# A nanobody against a Thermoprotei nucleotidyl transferase domain

The binder covers a patch of helices and neighbouring loops, where hydrophobic side chains lie among acidic and basic ones. That surface belongs to a polymerase nucleotidyl transferase domain-containing protein from Thermoprotei, and the binder is a nanobody. All structures and binding effects here are model predictions, not experimental findings.

Target: MLRDWTKYAEAIARAVRELLPEARIYVFGSVVTGKAVGSSDVDILVVTRELPRLHLERARIKALVEERCGLPHYHPFEIHLVTPDEAEPFLRRGKVVELLI

Starting nanobody: QVKLEESGGGSVQAGGSLRLSCAASGHIYEILWMGWFRQVPGKEREGVARILPPIGIPWYADSVRDRFTISQDNAKNTVYLQMNSLKLEDTAIYYCTLYVKLSPYSGYPERVWGQGTQVTVSS

Numbering runs sequentially along each chain, not by an antibody scheme. At the start, the binder's CDR1 reaches target E18, P21, E50 and R68, while CDR3 meets target E18. CDR2 lies along the target's R49–P52 loop and the helix carrying R60, I61 and L64. Every swap is in the binder, and each mutant is compared with the baseline, the best design so far.

## CDR1 and CDR3 around target E18 and P21

Q: Where does L32→A + W33→L + P109→K stand against the baseline?

A: Far behind, by prediction. In the baseline, L32 of CDR1 and P109 of CDR3 rest against target E18, while W33 covers target P21 and hydrogen-bonds to target E50. The mutant cannot be placed reliably, and no one swap can be blamed.

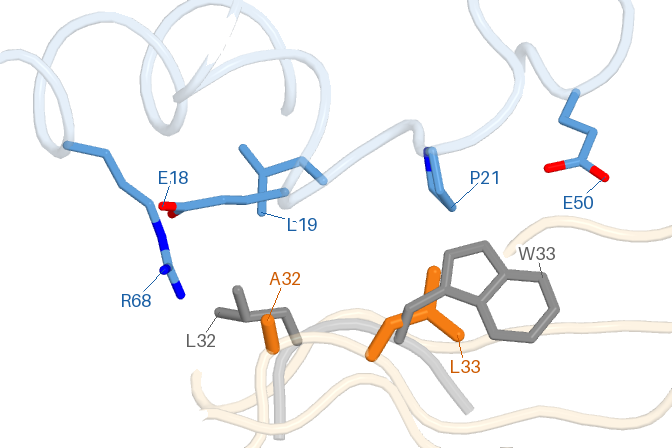
W33→L and L32→A near target E18, L19, P21, E50 and R68, with old side chains gray, new ones orange and target residues blue. Dashes in these pictures mark polar contacts in a single prediction; only those that persist from model to model count as bonds in the text.

Q: Does P109→A alone hold the target as well as before?

A: Yes, and the model expects even better. Alanine keeps the contact with target E18, so the contacts do not explain the gain; a small residue without proline's ring may let the loop settle more comfortably. This becomes the baseline.

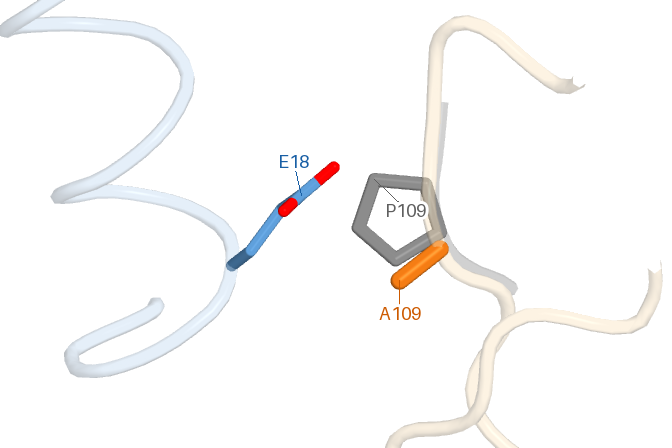
P109→A beside target E18.

Q: Is W33→M worse at binding than the baseline?

A: Yes, far worse in the prediction. No dependable pose emerges. Methionine lacks the ring that covers target P21 and the NH that can bond to target E50, and this version of the binder apparently cannot absorb the change.

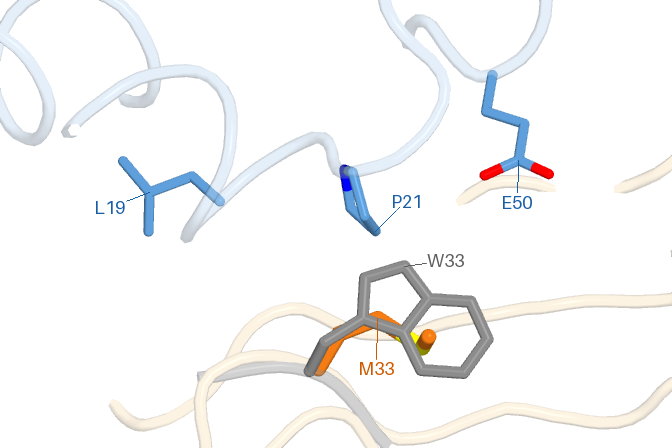
W33→M with target L19, P21 and E50.

## CDR2 and the neighbouring loops

Q: What happens to affinity with L32→M + P58→R?

A: Predicted affinity falls. Methionine keeps leucine's contacts with target E18, L19 and R68. In CDR2, proline has no steady partner and arginine only grazes target P52. Binder R50 gains contact with target E50, but binder L52 and P54 lose target I61 and L64. That lost hydrophobic contact may be the cost, though either swap could cause it.

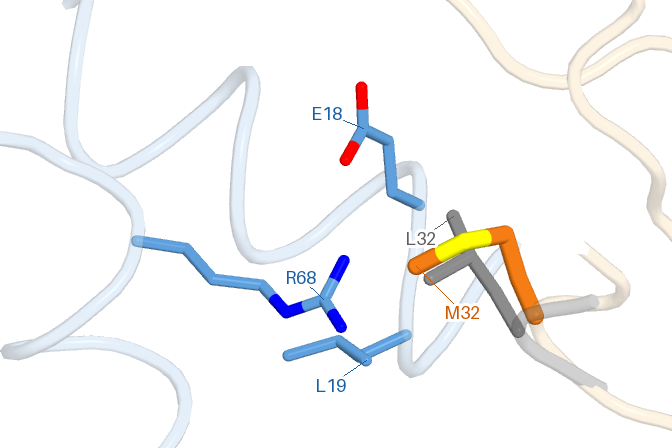
L32→M with target E18, L19 and R68.

Q: Would Y108→R bind better or worse?

A: Neither; it is computed to be about the same. This CDR3 tyrosine only brushes target E18, and arginine brushes target R14 and E18. Such a marginal position has little to gain or lose, and the baseline stays.

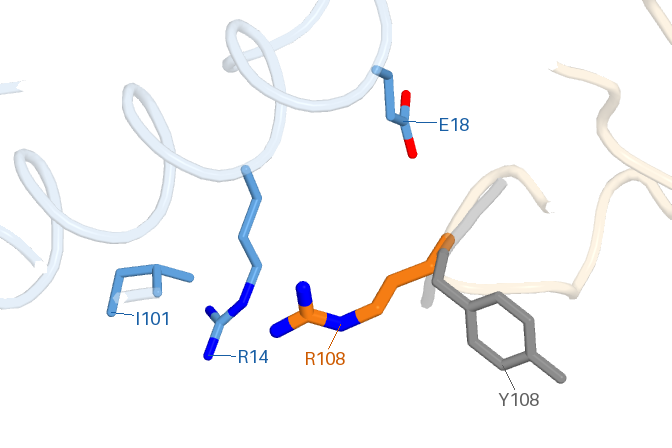
Y108→R with target R14, E18 and I101.

Q: Where does P58→I stand?

A: Behind the baseline, the model says. Neither side chain makes steady target contact, so the effect is probably indirect. Binder R111 gains a salt bridge to target E22, but binder P54 again loses target L64, suggesting that position 58 influences how CDR2 sits.

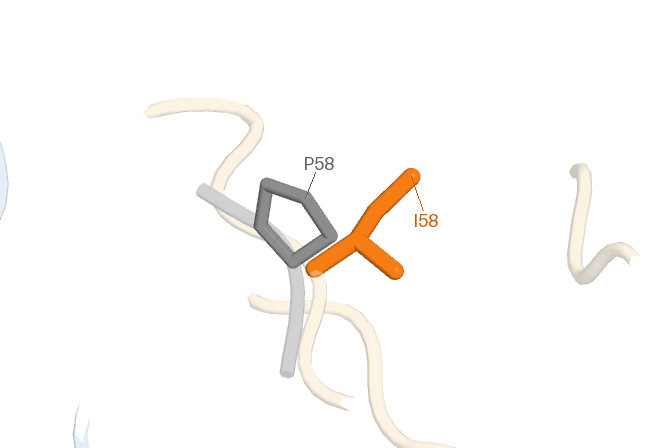
P58→I, with no target residue close enough to draw.

Q: Does W33→M + I57→V + Y108→R still hold on as well?

A: No, its predicted hold is far weaker. Baseline I57, in CDR2, lies against target P52, E57 and R60, but the mutant has no trustworthy pose to compare. W33→M is the likely cause, since it does the same alone on this baseline.

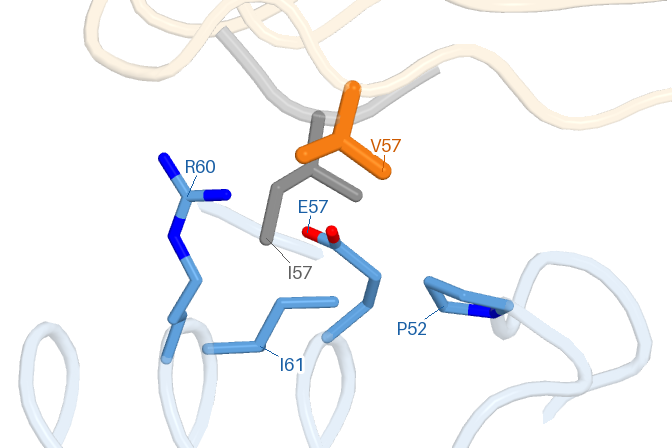
I57→V with target P52, E57, R60 and I61.

## CDR3 and its surroundings

Q: Is Y99→M + Y108→R worse than the baseline?

A: No, it is predicted to be better. In CDR3, tyrosine 99 leans on target E18, whereas flexible methionine reaches the hydrophobic ring of target P21. Binder R111 gains a salt bridge to target E22, and binder R50 gains contact with target E50. R108 sits near the like-charged target R14 and makes little difference alone, which points to Y99→M as the useful swap. Both carry forward.

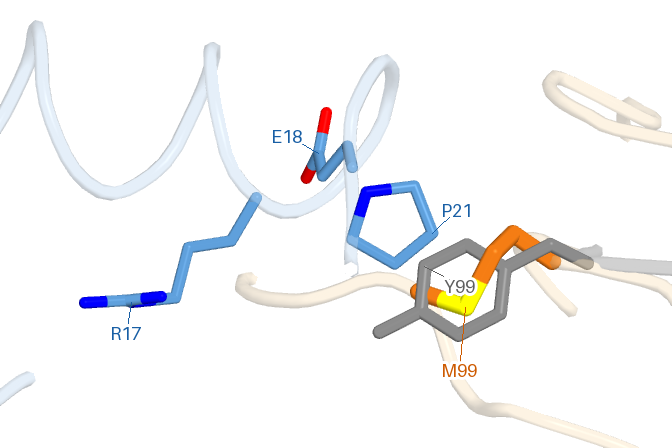
Y99→M with target R17, E18 and P21.

Q: What does G107→R do to affinity?

A: Computed affinity holds steady. Glycine scarcely meets target E18, and arginine only skims target R14 and E18. This edge of CDR3 seems to offer the charge no firm partner, and the swap is not kept.

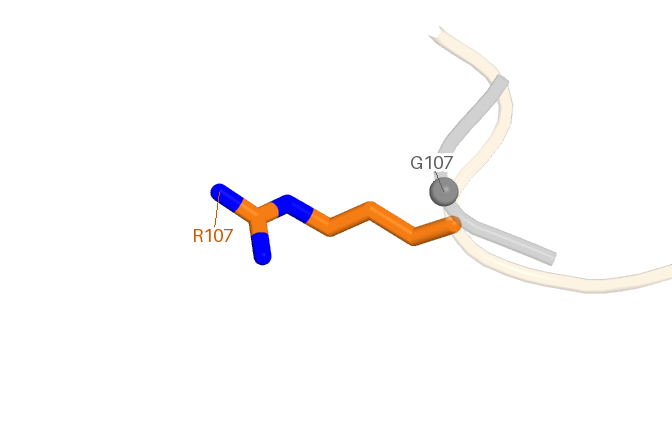
G107→R, with no target residue near enough to show.

Q: Would W33→M + I57→V + P58→G bind better or worse?

A: Better, according to the model. M33 keeps target P21 but gives up target E50, and binder R50 loses its salt bridge to that glutamate. V57 retains isoleucine's contacts with target P52, E57, R60 and I61, while G58 just reaches target P52. Binder L52 gains target L19, and binder M99 gains target E18.

Compared with the earlier mutant carrying M33, V57 and R108, this one differs only by M99 and G58. Either or both may let the loops settle around the smaller residue 33, so a swap's value depends on its company. All three swaps join the baseline.

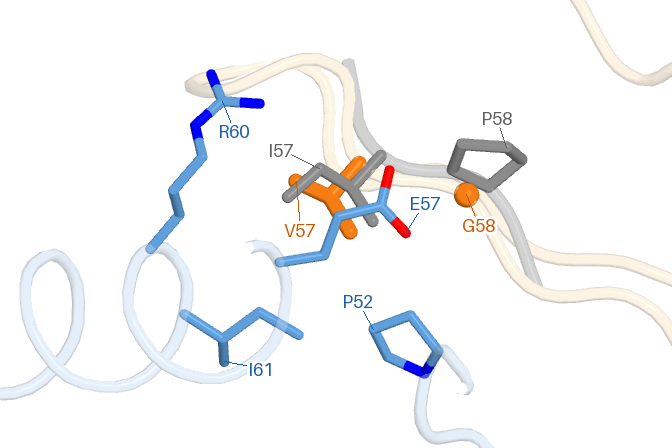
I57→V and P58→G with target P52, E57, R60 and I61.

## The helical face around target E18, L19 and R68

Q: Where does L32→H stand?

A: It is predicted to trail the baseline. Histidine keeps target E18 and R68 and even hydrogen-bonds to the latter, while binder R50 regains its salt bridge. But contact with target L19 disappears, suggesting that polar gains do not repay the loss of a leucine-to-leucine fit.

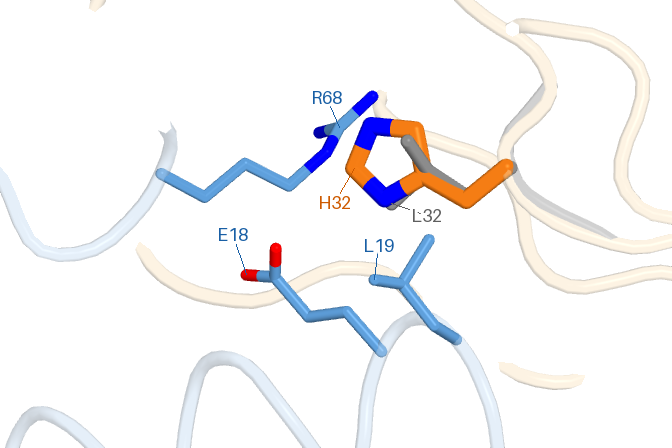
L32→H with target E18, L19 and R68.

Q: Does M99→A hold the target as well as before?

A: Yes, just as well in the model. Alanine keeps target E18 and loses target P21, which binder F37 picks up. Binder M33 gains target L19 and the backbone of binder G47 bonds to target E22. Meanwhile, binder L32 loses target E18 and L19, and binder E30 loses its salt bridge to target R68. The changes apparently cancel, and M99 stays.

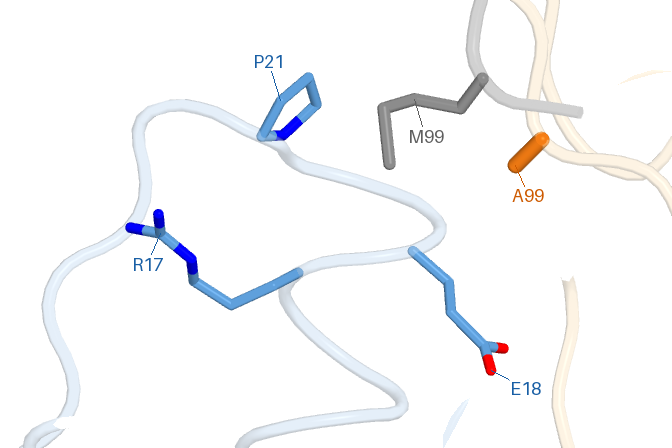
M99→A with target R17, E18 and P21.

Q: Is K101→Y worse at binding?

A: Yes, it is expected to be worse. This CDR3 lysine forms a salt bridge with target E18, despite lying near the positive target R68. Tyrosine touches and hydrogen-bonds to the same glutamate, but the charge pair seems to be worth more.

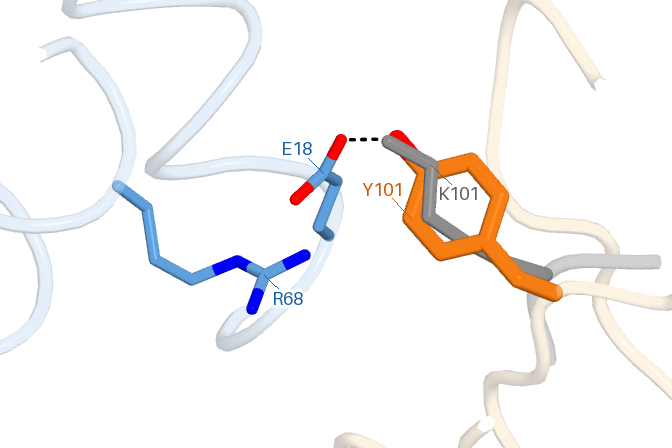
K101→Y with target E18 and R68.

Q: What happens to affinity with L32→E?

A: Predicted affinity falls sharply. Leucine's contacts with target E18, L19 and R68 vanish, leaving glutamate only a glancing touch on target L64. An acid plausibly suits neither the hydrophobic L19 nor the negative E18 of the target.

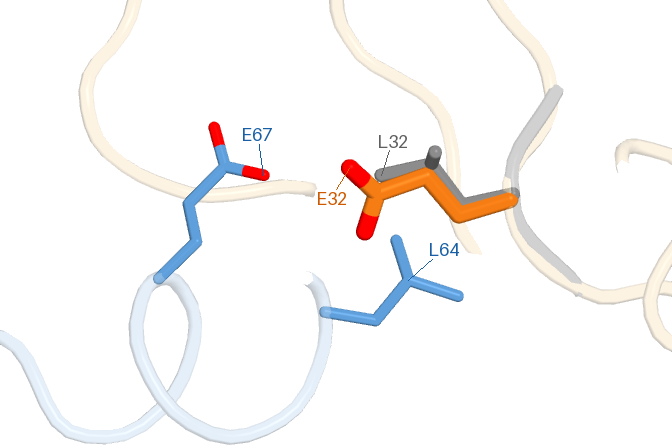
L32→E with target L64 and E67, the old binder overlaid on the mutant's pose.

## Hydrophobic contacts of CDR2 and CDR3

Q: Would L52→A + G107→W bind better or worse?

A: Far worse, by prediction. Binder L52 spans target L19 and I61, while G107 hardly meets target E18. The mutant has no reliable placement. Alanine may leave a hydrophobic gap, or tryptophan may crowd the helix; the pair cannot tell us which.

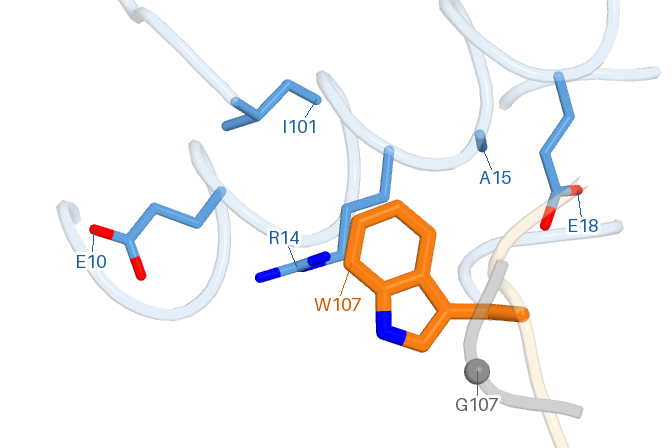
G107→W with target E10, R14, A15, E18 and I101, the mutant overlaid on the baseline's pose.

Q: Where does M99→F stand?

A: Far behind in the model. Phenylalanine keeps target E18 but loses target P21. Binder M33 also loses that proline, and binder L32 loses target L19 and R68. Since alanine is tolerated and methionine improves on tyrosine, a rigid ring here probably displaces CDR1.

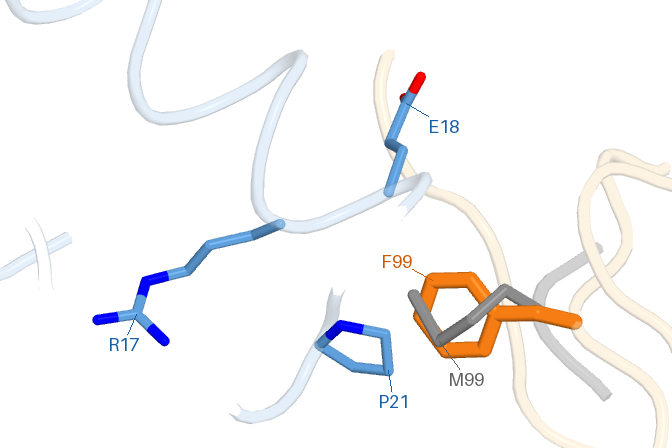
M99→F with target R17, E18 and P21.

Q: Does L32→D + V57→L + R111→Y still hold on as well?

A: No, it is predicted to hold far less well, and in a different pose. D32 moves to target L64, near the like-charged target E67. L57 keeps target P52 and gains E50, but leaves the E57–I61 stretch. In CDR3, Y111 hydrogen-bonds to target E18, where arginine covered target P21 and paired with E22. The acid at 32 recalls L32→E, but no swap is isolated.

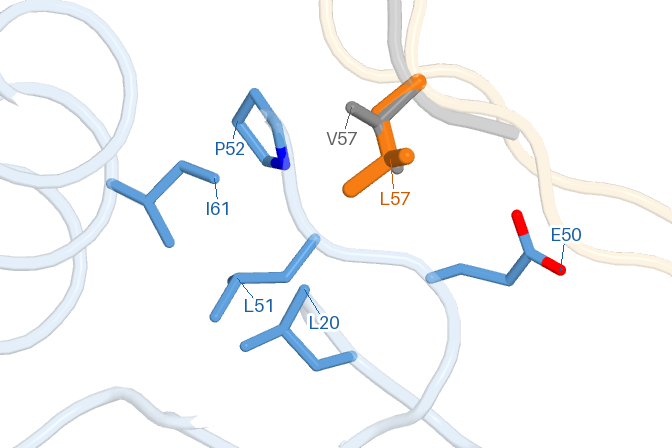
V57→L with target L20, E50, L51, P52 and I61, the old binder overlaid on the mutant's pose.

Q: Is A109→I worse than the baseline?

A: Yes, the computed binding is far worse. Isoleucine still touches target E18 and binder R50 regains its salt bridge, but binder L32 loses target L19. The branched side chain may wedge the binder away from the helix.

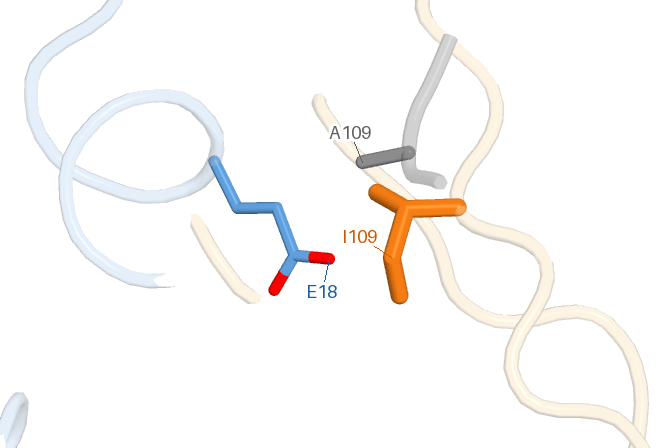
A109→I beside target E18.

## What the target wants

The best design carries W33→M + I57→V + P58→G + Y99→M + Y108→R + P109→A. It is predicted to bind far better than the start, with a confidently modelled interface.

Final nanobody: QVKLEESGGGSVQAGGSLRLSCAASGHIYEILMMGWFRQVPGKEREGVARILPPIGVGWYADSVRDRFTISQDNAKNTVYLQMNSLKLEDTAIYYCTLMVKLSPYSGRAERVWGQGTQVTVSS

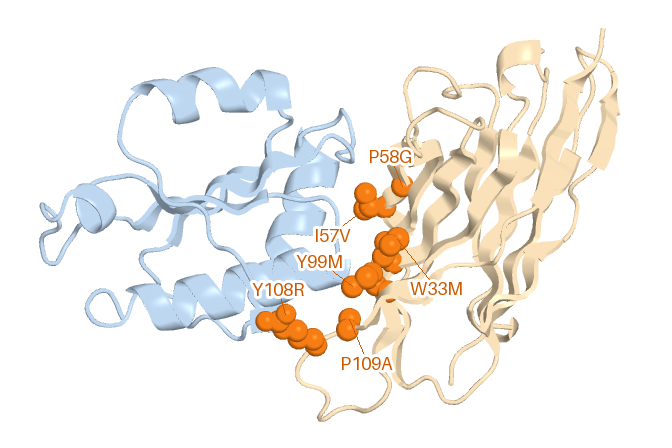
The whole final complex, with the target pale blue, the binder pale orange and side chains that differ from the start as orange spheres.

The predictions favor hydrophobic cover over target L19, P21, I61 and L64. Binder L32 has the clearest support, joined by M33, L52, P54, I55 and V57. Around target E18 they favor a positive lysine at 101, a small residue at 109, and methionine or alanine at 99.

The modelled interface also pairs binder E30, D62 and R111 with target R68, R53 and E22, and lays binder W59 along the target's R49–L51 loop, though none of these is tested alone. Binder positions 107 and 108 tolerate arginine without clear benefit.

The predictions argue against polar or acidic residues at binder 32, an aromatic ring at 99, and isoleucine at 58 or 109. Replacing W33 is favored only in company, here with V57, G58 and M99. An extra hydrogen bond or salt bridge does not appear to make up for losing hydrophobic contact.